# A nanobody against an immunoglobulin-like protein from Brochothrix thermosphacta

The target was an immunoglobulin-like domain-containing protein from Brochothrix thermosphacta, or possibly one domain of it. The site lay across strands bearing exposed aromatic side chains, bordered by polar loops.

Target sequence: MSTKRPEPPTIKPNPFYENKTGINGKYTGEINHAIAFLNNSAKAKGGTFSNGNFFYYIGSGVTINDKLEIQGYDINSQPVTEKINIEILKATTEEE

Starting nanobody, 112 residues: EVQLVESGGGLVQAGGSLRLSCVASGITVRKSALAWYRQPPGNERDWVATIYKSYKLTADSVKGRFTVSRDNAKNTLYLQMNSLEPEDTATYYCWDFENEIWGQGTLVTVSS

Backbone model:
Amino acid sequence: MSTKRPEPPTIKPNPFYENKTGINGKYTGEINHAIAFLNNSAKAKGGTFSNGNFFYYIGSGVTINDKLEIQGYDINSQPVTEKINIEILKATTEEE
Amino acid sequence: EVQLVESGGGLVQAGGSLRLSCVASGITVRKSALAWYRQPPGNERDWVATIYKSYKLTADSVKGRFTVSRDNAKNTLYLQMNSLEPEDTATYYCWDFENEIWGQGTLVTVSS
């Protein structure tokens, strides 16, 4: 019988380039889905989480002047991470 | 009109390989966020893999066995499936995140 409290999940997004429509990064623990917040406005539920990596489709229209955050949720739609700020970088022409 | 058409499914022996194709029209696969999902008989659709630009992500259950890729000249998304198991039996769908469009699906049956 375990007496340990599980470590809280974490979500660690990569910096987001202005010309992108998807957020990706690393995570730990059990995360079922995510919600991004663009200028404090919640976006749709989404995100796929597998083997410590995730992808969340945010769509177009994010600019360097925006505030972008992401938060992880469990299978019962309860937040399990803090809202994590995503650094936005200037658009590039490179394909990544 | 956006269309996604899957093909390449069929009956295959356990341990075998298949490559699925998803031909797109009305979108540019090179620029799109796209995914493969599968629906096993009697179950919900499960995410399998995502591709967006150079970023690729695969579900833990198929890691090391399945690879997502694309051919931009053919505007086609692929799923290479190796070391197939009976548990991989499902209808496979491609998904376009932006337009929220599914293909019609292609059935993969893996026999023992």

Every structure and outcome here came from a prediction, not an experiment. Numbering is sequential along each chain and follows no antibody scheme.

In the starting model, binder A33 in CDR1, T50, Y52 and Y55 in CDR2, and F97 in CDR3 gathered around target F55, with A33 and F97 also reaching target Y57. Alongside, binder L57 and T58 and framework residues W47, D60 and K63 met the target between T48 and F54. Each step modified the working design, meaning the best so far.

## The surroundings of target F55 and Y57

The first step was Y52P in CDR2. The binder's tyrosine lay against target K20, G22 and F55 and hydrogen-bonded to the backbone and side chain of T21. Y52P was expected to lower affinity sharply, and was dropped. No reliable complex emerged, plausibly because proline offered neither ring packing nor a hydrogen-bond donor, and constrained the backbone.

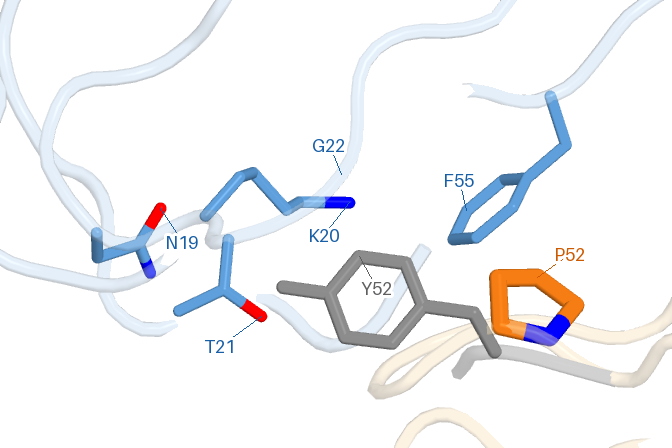
Y52P overlaid on the earlier pose, with the old side chain gray, the new one orange, and target K20, T21, G22 and F55 blue. Throughout, dashed lines are the polar contacts of just the one model drawn; only those that persist from model to model count as bonds in the text.

A33Y replaced the CDR1 alanine whose methyl group touched target F55 and Y57. With it in place, the binder was predicted to fall far short of the working design. Its placement became uncertain, and I suspect the space beside those rings was too tight for tyrosine.

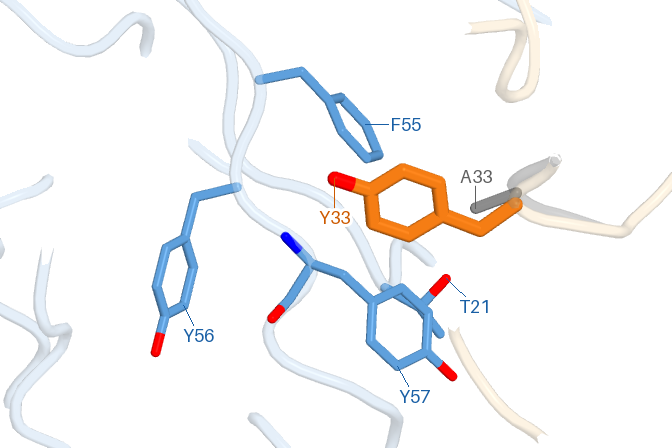
A33Y overlaid on the earlier pose, near target F55, Y56 and Y57.

The next step paired Y52F with Y55W. Binder Y52 hydrogen-bonded to target T21, while Y55 rested on target N24 and F55 and bonded to the F54 backbone. Computed affinity turned out lower. F52 kept target G22 and F55 but lost K20 and T21; W55 touched N24 and N53, giving up F55 and the backbone bond. Either set of losses could have been responsible.

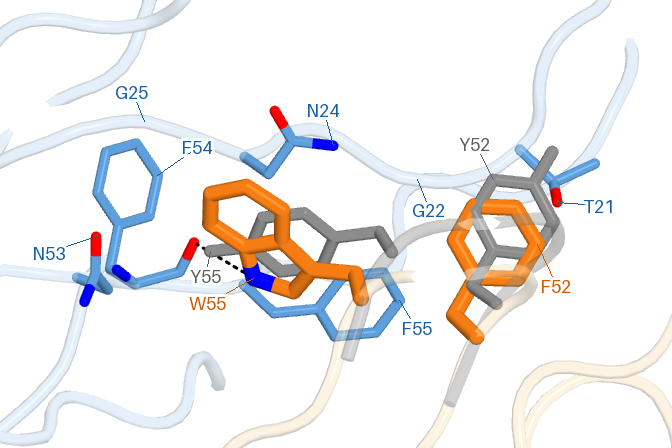
Y52F and Y55W with target T21, G22, N24, N53, F54 and F55.

T50S came together with E98Y. Binder T50 sat against target F55, whereas E98, in CDR3, only grazed target Y57. Carrying both, the binder was predicted to engage the target much less readily, with no dependable binding geometry. Losing threonine's methyl group may have loosened the packing, but its effect could not be separated from that of replacing the glutamate.

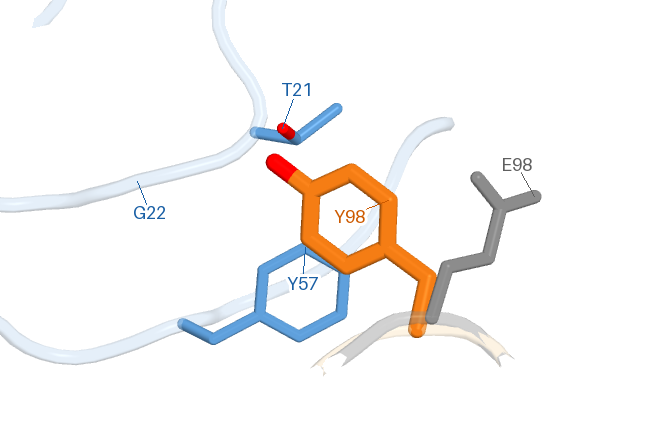
E98Y overlaid on the earlier pose, with target T21, G22 and Y57.

E98R alone reversed the charge at that marginal contact with target Y57. When it was introduced into the working design, modelled binding was greatly weakened, and the binder could not be placed reliably. So slight a contact did not explain the loss; the glutamate may have mattered through its charge or the shape of CDR3.

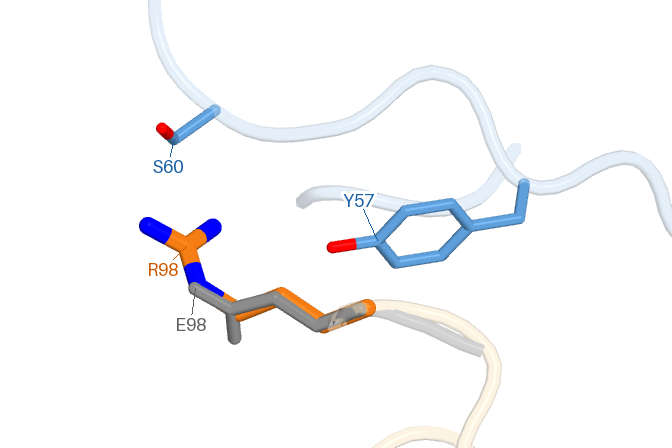
E98R overlaid on the earlier pose, beside target Y57 and S60.

T50R exchanged the compact threonine against target F55 for a long, charged side chain. This variant was predicted to be a far weaker binder than the working design, and yielded no credible complex. Arginine probably found neither room nor a partner for its charge there. The starting sequence remained the working design.

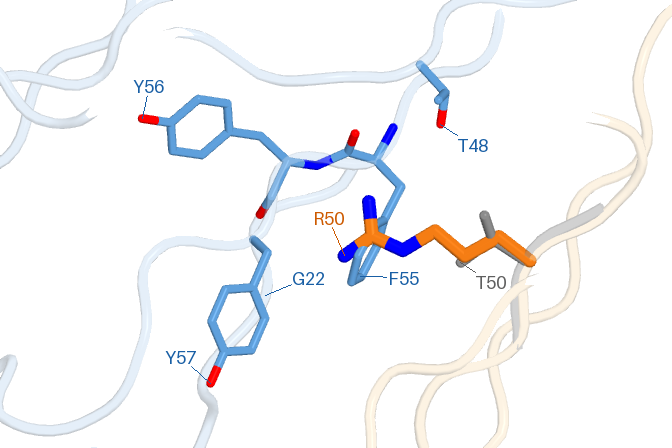
T50R overlaid on the earlier pose, near target T48, F55 and Y57.

## The charged rim and the aromatic contacts

K53S shortened a CDR2 lysine that brushed target K20, E95 and E96. The substitution was expected to raise affinity, and it entered the working design. Serine retained only a glancing contact with K20. Removing a flexible positive charge near that target lysine may have helped, although the nearby glutamates made the electrostatics ambiguous.

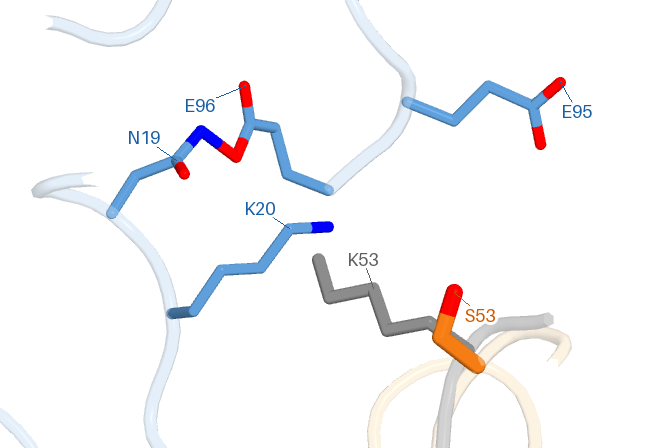
K53S with target K20, E95 and E96.

Y55F and F97Y then removed a hydroxyl from one binder ring and added one to another. Y55 had touched target N24 and F55 and bonded to the F54 backbone; F97 had lain against target F55 and Y57. With both in place, the binder outperformed the working design in the prediction, and both were carried forward. Binder F55 traded the hydrogen bond for packing against target F54, keeping its other partners, while Y97 met the same rings as before. Neither substitution could be credited alone.

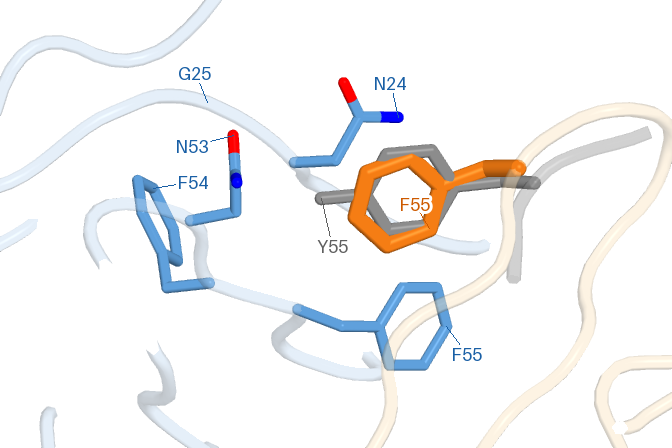
Y55F with target N24, N53, F54 and F55.

E98M put a neutral, flexible side chain where the binder's glutamate skimmed target Y57. Predicted affinity turned out much lower, with no well-defined complex. Because methionine was uncharged, the earlier loss with arginine seemed unlikely to reflect added positive charge alone.

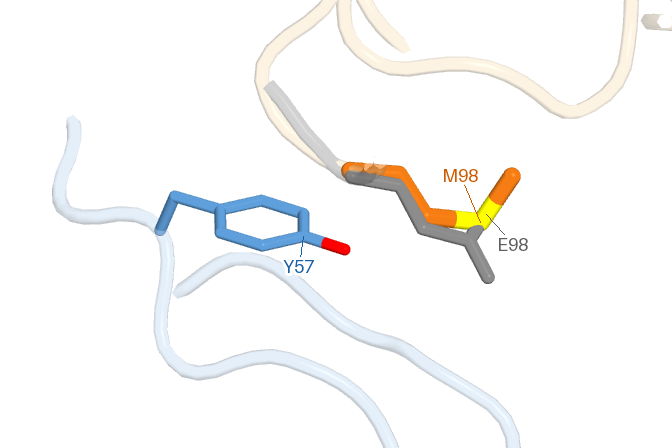
E98M overlaid on the earlier pose, beside target Y57.

Y52W enlarged the CDR2 ring that, in this working design, touched target K20, G22 and F55 and bonded to the T21 backbone. So modified, the binder was predicted to bind about as before, and tyrosine stayed. Tryptophan preserved the packing partners and hydrogen-bonded to T21, although binder A33 lost contact with target F55. The position apparently tolerated another aromatic able to donate a hydrogen bond.

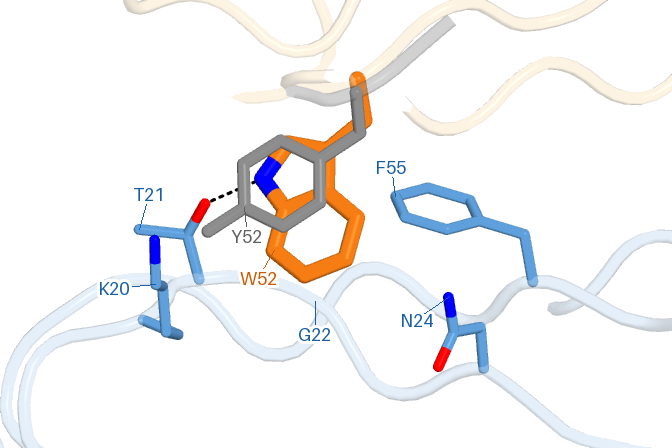
Y52W with target K20, T21, G22 and F55.

Y52P was then tried in the updated background, again removing the ring that lay along target K20 to G22. When it was introduced, computed binding was severely weakened and no trustworthy arrangement remained. Set beside tryptophan, proline suggested a need for an aromatic side chain, an undistorted backbone, or both.

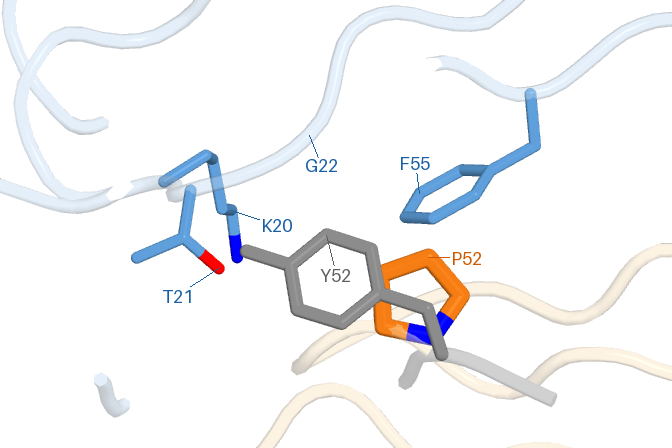
Y52P with target K20, T21, G22 and F55.

## CDR3 beside target Y57

Y97S stripped away the binder ring that rested on target F55 and Y57. The variant was predicted to be a much weaker binder than the working design, and its position on the target was unresolved. Serine kept a hydroxyl but was presumably too small to cover those aromatic surfaces.

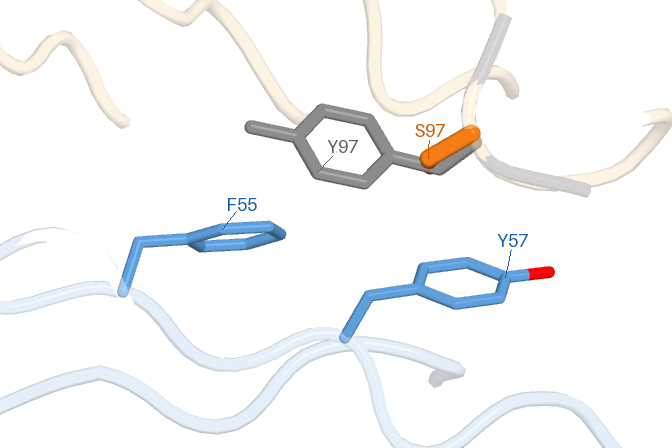
Y97S overlaid on the earlier pose, with target F55 and Y57.

Next door, E98F placed a ring where glutamate had only a light contact with target Y57. It was expected to lower affinity substantially. The model settled on no convincing complex, so there was no sign of useful stacking with Y57. As with methionine, loss of the carboxylate may have been the cost.

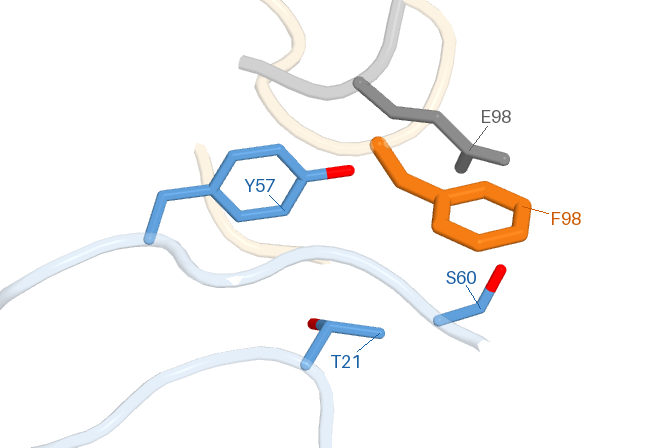
E98F with target T21, Y57 and S60.

Y97I replaced the tyrosine against target F55 and Y57 with a branched aliphatic residue. With it in place, the modelled binder badly underperformed the working design. Isoleucine reached Y57 but not F55; binder E98 settled against Y57, and D60 lost its packing with target S50. Hydrophobicity alone seemed insufficient without the reach of a flat ring.

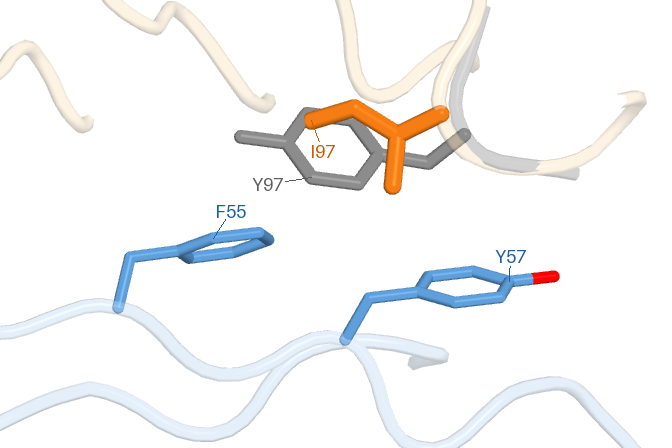
Y97I with target F55 and Y57.

## The target's S50 loop and adjoining strands

L57N changed a CDR2 leucine that lay against target T48, S50, N53 and F54. Computed affinity turned out higher, and N57 joined the working design. The asparagine kept contact with target S50 and hydrogen-bonded to N51 and to the backbones of S50 and N53. Binder F55 gained packing with target N53, and the T58 backbone bonded to target N51, although D60 no longer packed against S50. An amide, able to donate and accept hydrogen bonds, probably suited this polar loop better than a hydrocarbon of similar size.

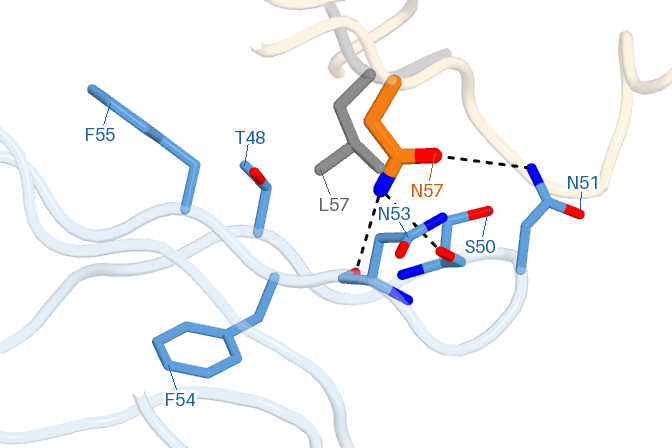
L57N with target T48, S50, N51, N53 and F54.

Y97I was repeated with N57 present, again replacing the ring that spanned target F55 and Y57. The binder was now predicted to bind far less readily. Isoleucine once more touched only Y57, against which binder E98 gained packing and A33 lost it. The new loop bonds apparently could not compensate for less cover over target F55.

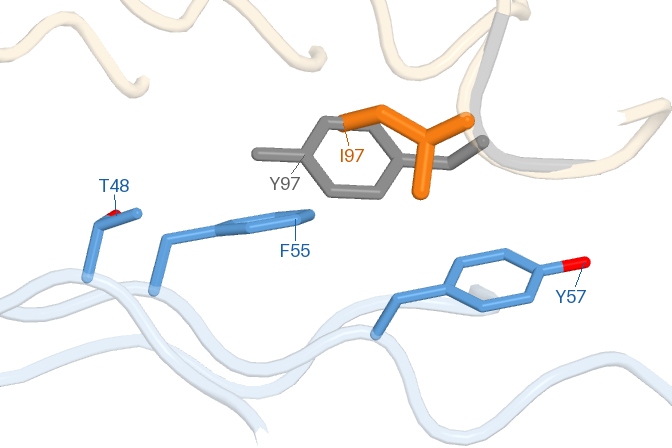
Y97I with target T48, F55 and Y57.

F55P removed the binder's CDR2 phenylalanine from its seat on target N24, N53, F54 and F55. When it entered the working design's sequence, predicted binding was greatly weakened, so phenylalanine was retained. Proline scarcely reached N24. Binder Y52 lost a hydrogen bond to target T21 and gained one to the G22 backbone, while N57 lost its hold on target S50. The disturbance seemed to spread along CDR2.

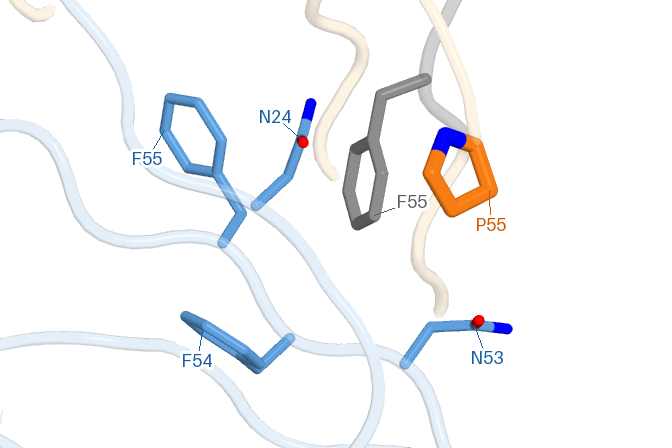
Binder F55P with target N24, N53, F54 and F55.

T50K put lysine where the binder's threonine met target F55. This variant was computed to be a far weaker binder than the working design, with no reliable docked arrangement. Like arginine, it suggested that a long cation fitted poorly in this closely packed spot.

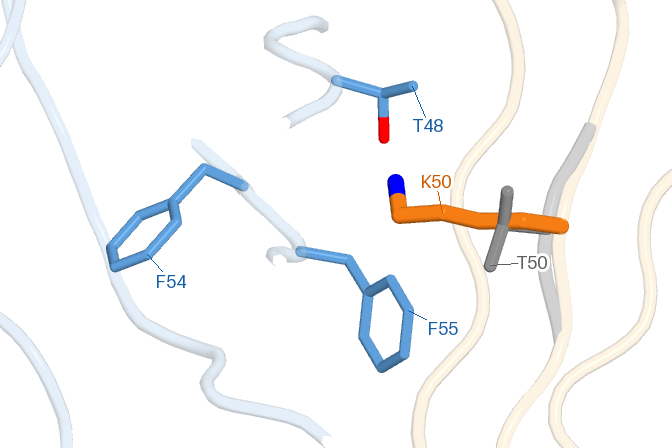
T50K overlaid on the earlier pose, near target T48, F54 and F55.

E98K swapped the CDR3 glutamate at the edge of target Y57 for lysine. It was expected to lower affinity steeply, and left the complex undefined. Aromatic, aliphatic and basic replacements had all fared poorly, suggesting a role for glutamate that its contacts did not reveal.

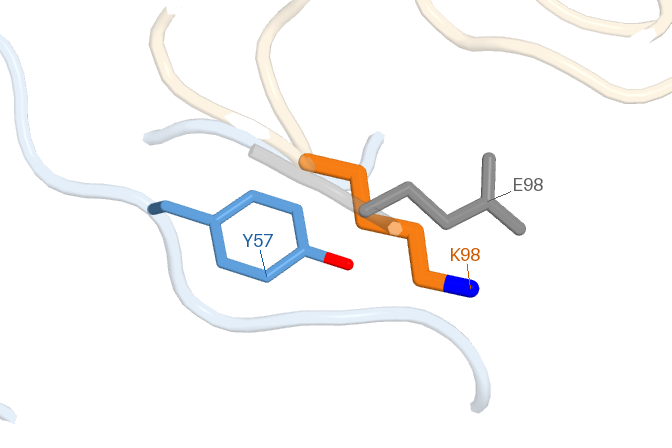
E98K overlaid on the earlier pose, beside target Y57.

## The whole interface

The best design carried K53S, Y55F, L57N and F97Y: EVQLVESGGGLVQAGGSLRLSCVASGITVRKSALAWYRQPPGNERDWVATIYSSFKNTADSVKGRFTVSRDNAKNTLYLQMNSLEPEDTATYYCWDYENEIWGQGTLVTVSS

It was predicted to bind far better than the start. Its interface was modelled with confidence and included a salt bridge between binder R30 and target E95.

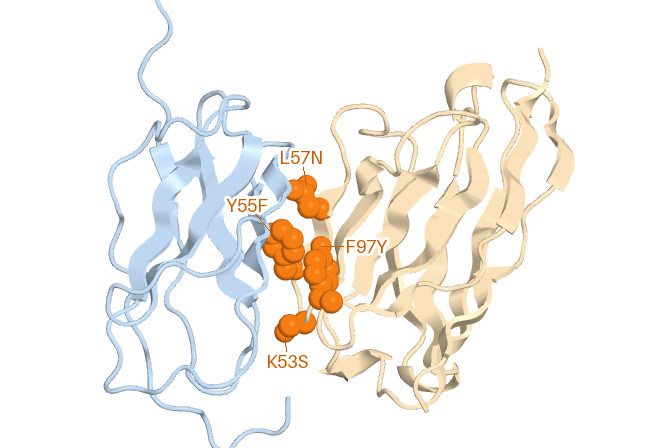
The whole final complex, with the target pale blue, the binder pale orange, and side chains that differ from the start as orange spheres.

The predictions favored a binder that enclosed target F55 and Y57, with compact residues at binder positions 33 and 50 and aromatic rings at 52, 55 and 97. Tyrosine or tryptophan served at 52, each hydrogen-bonding to target T21, while phenylalanine at 55 and tyrosine at 97 were favored as a pair. At the target's S50 loop they favored hydrogen bonding from binder N57, alongside T58 and D60, and at the rim they preferred serine to lysine at binder position 53. They argued against proline at 52 or 55, a bulky ring at 33, long cations at 50, nonaromatic residues at 97, and every tested replacement of binder E98, however little it touched the target.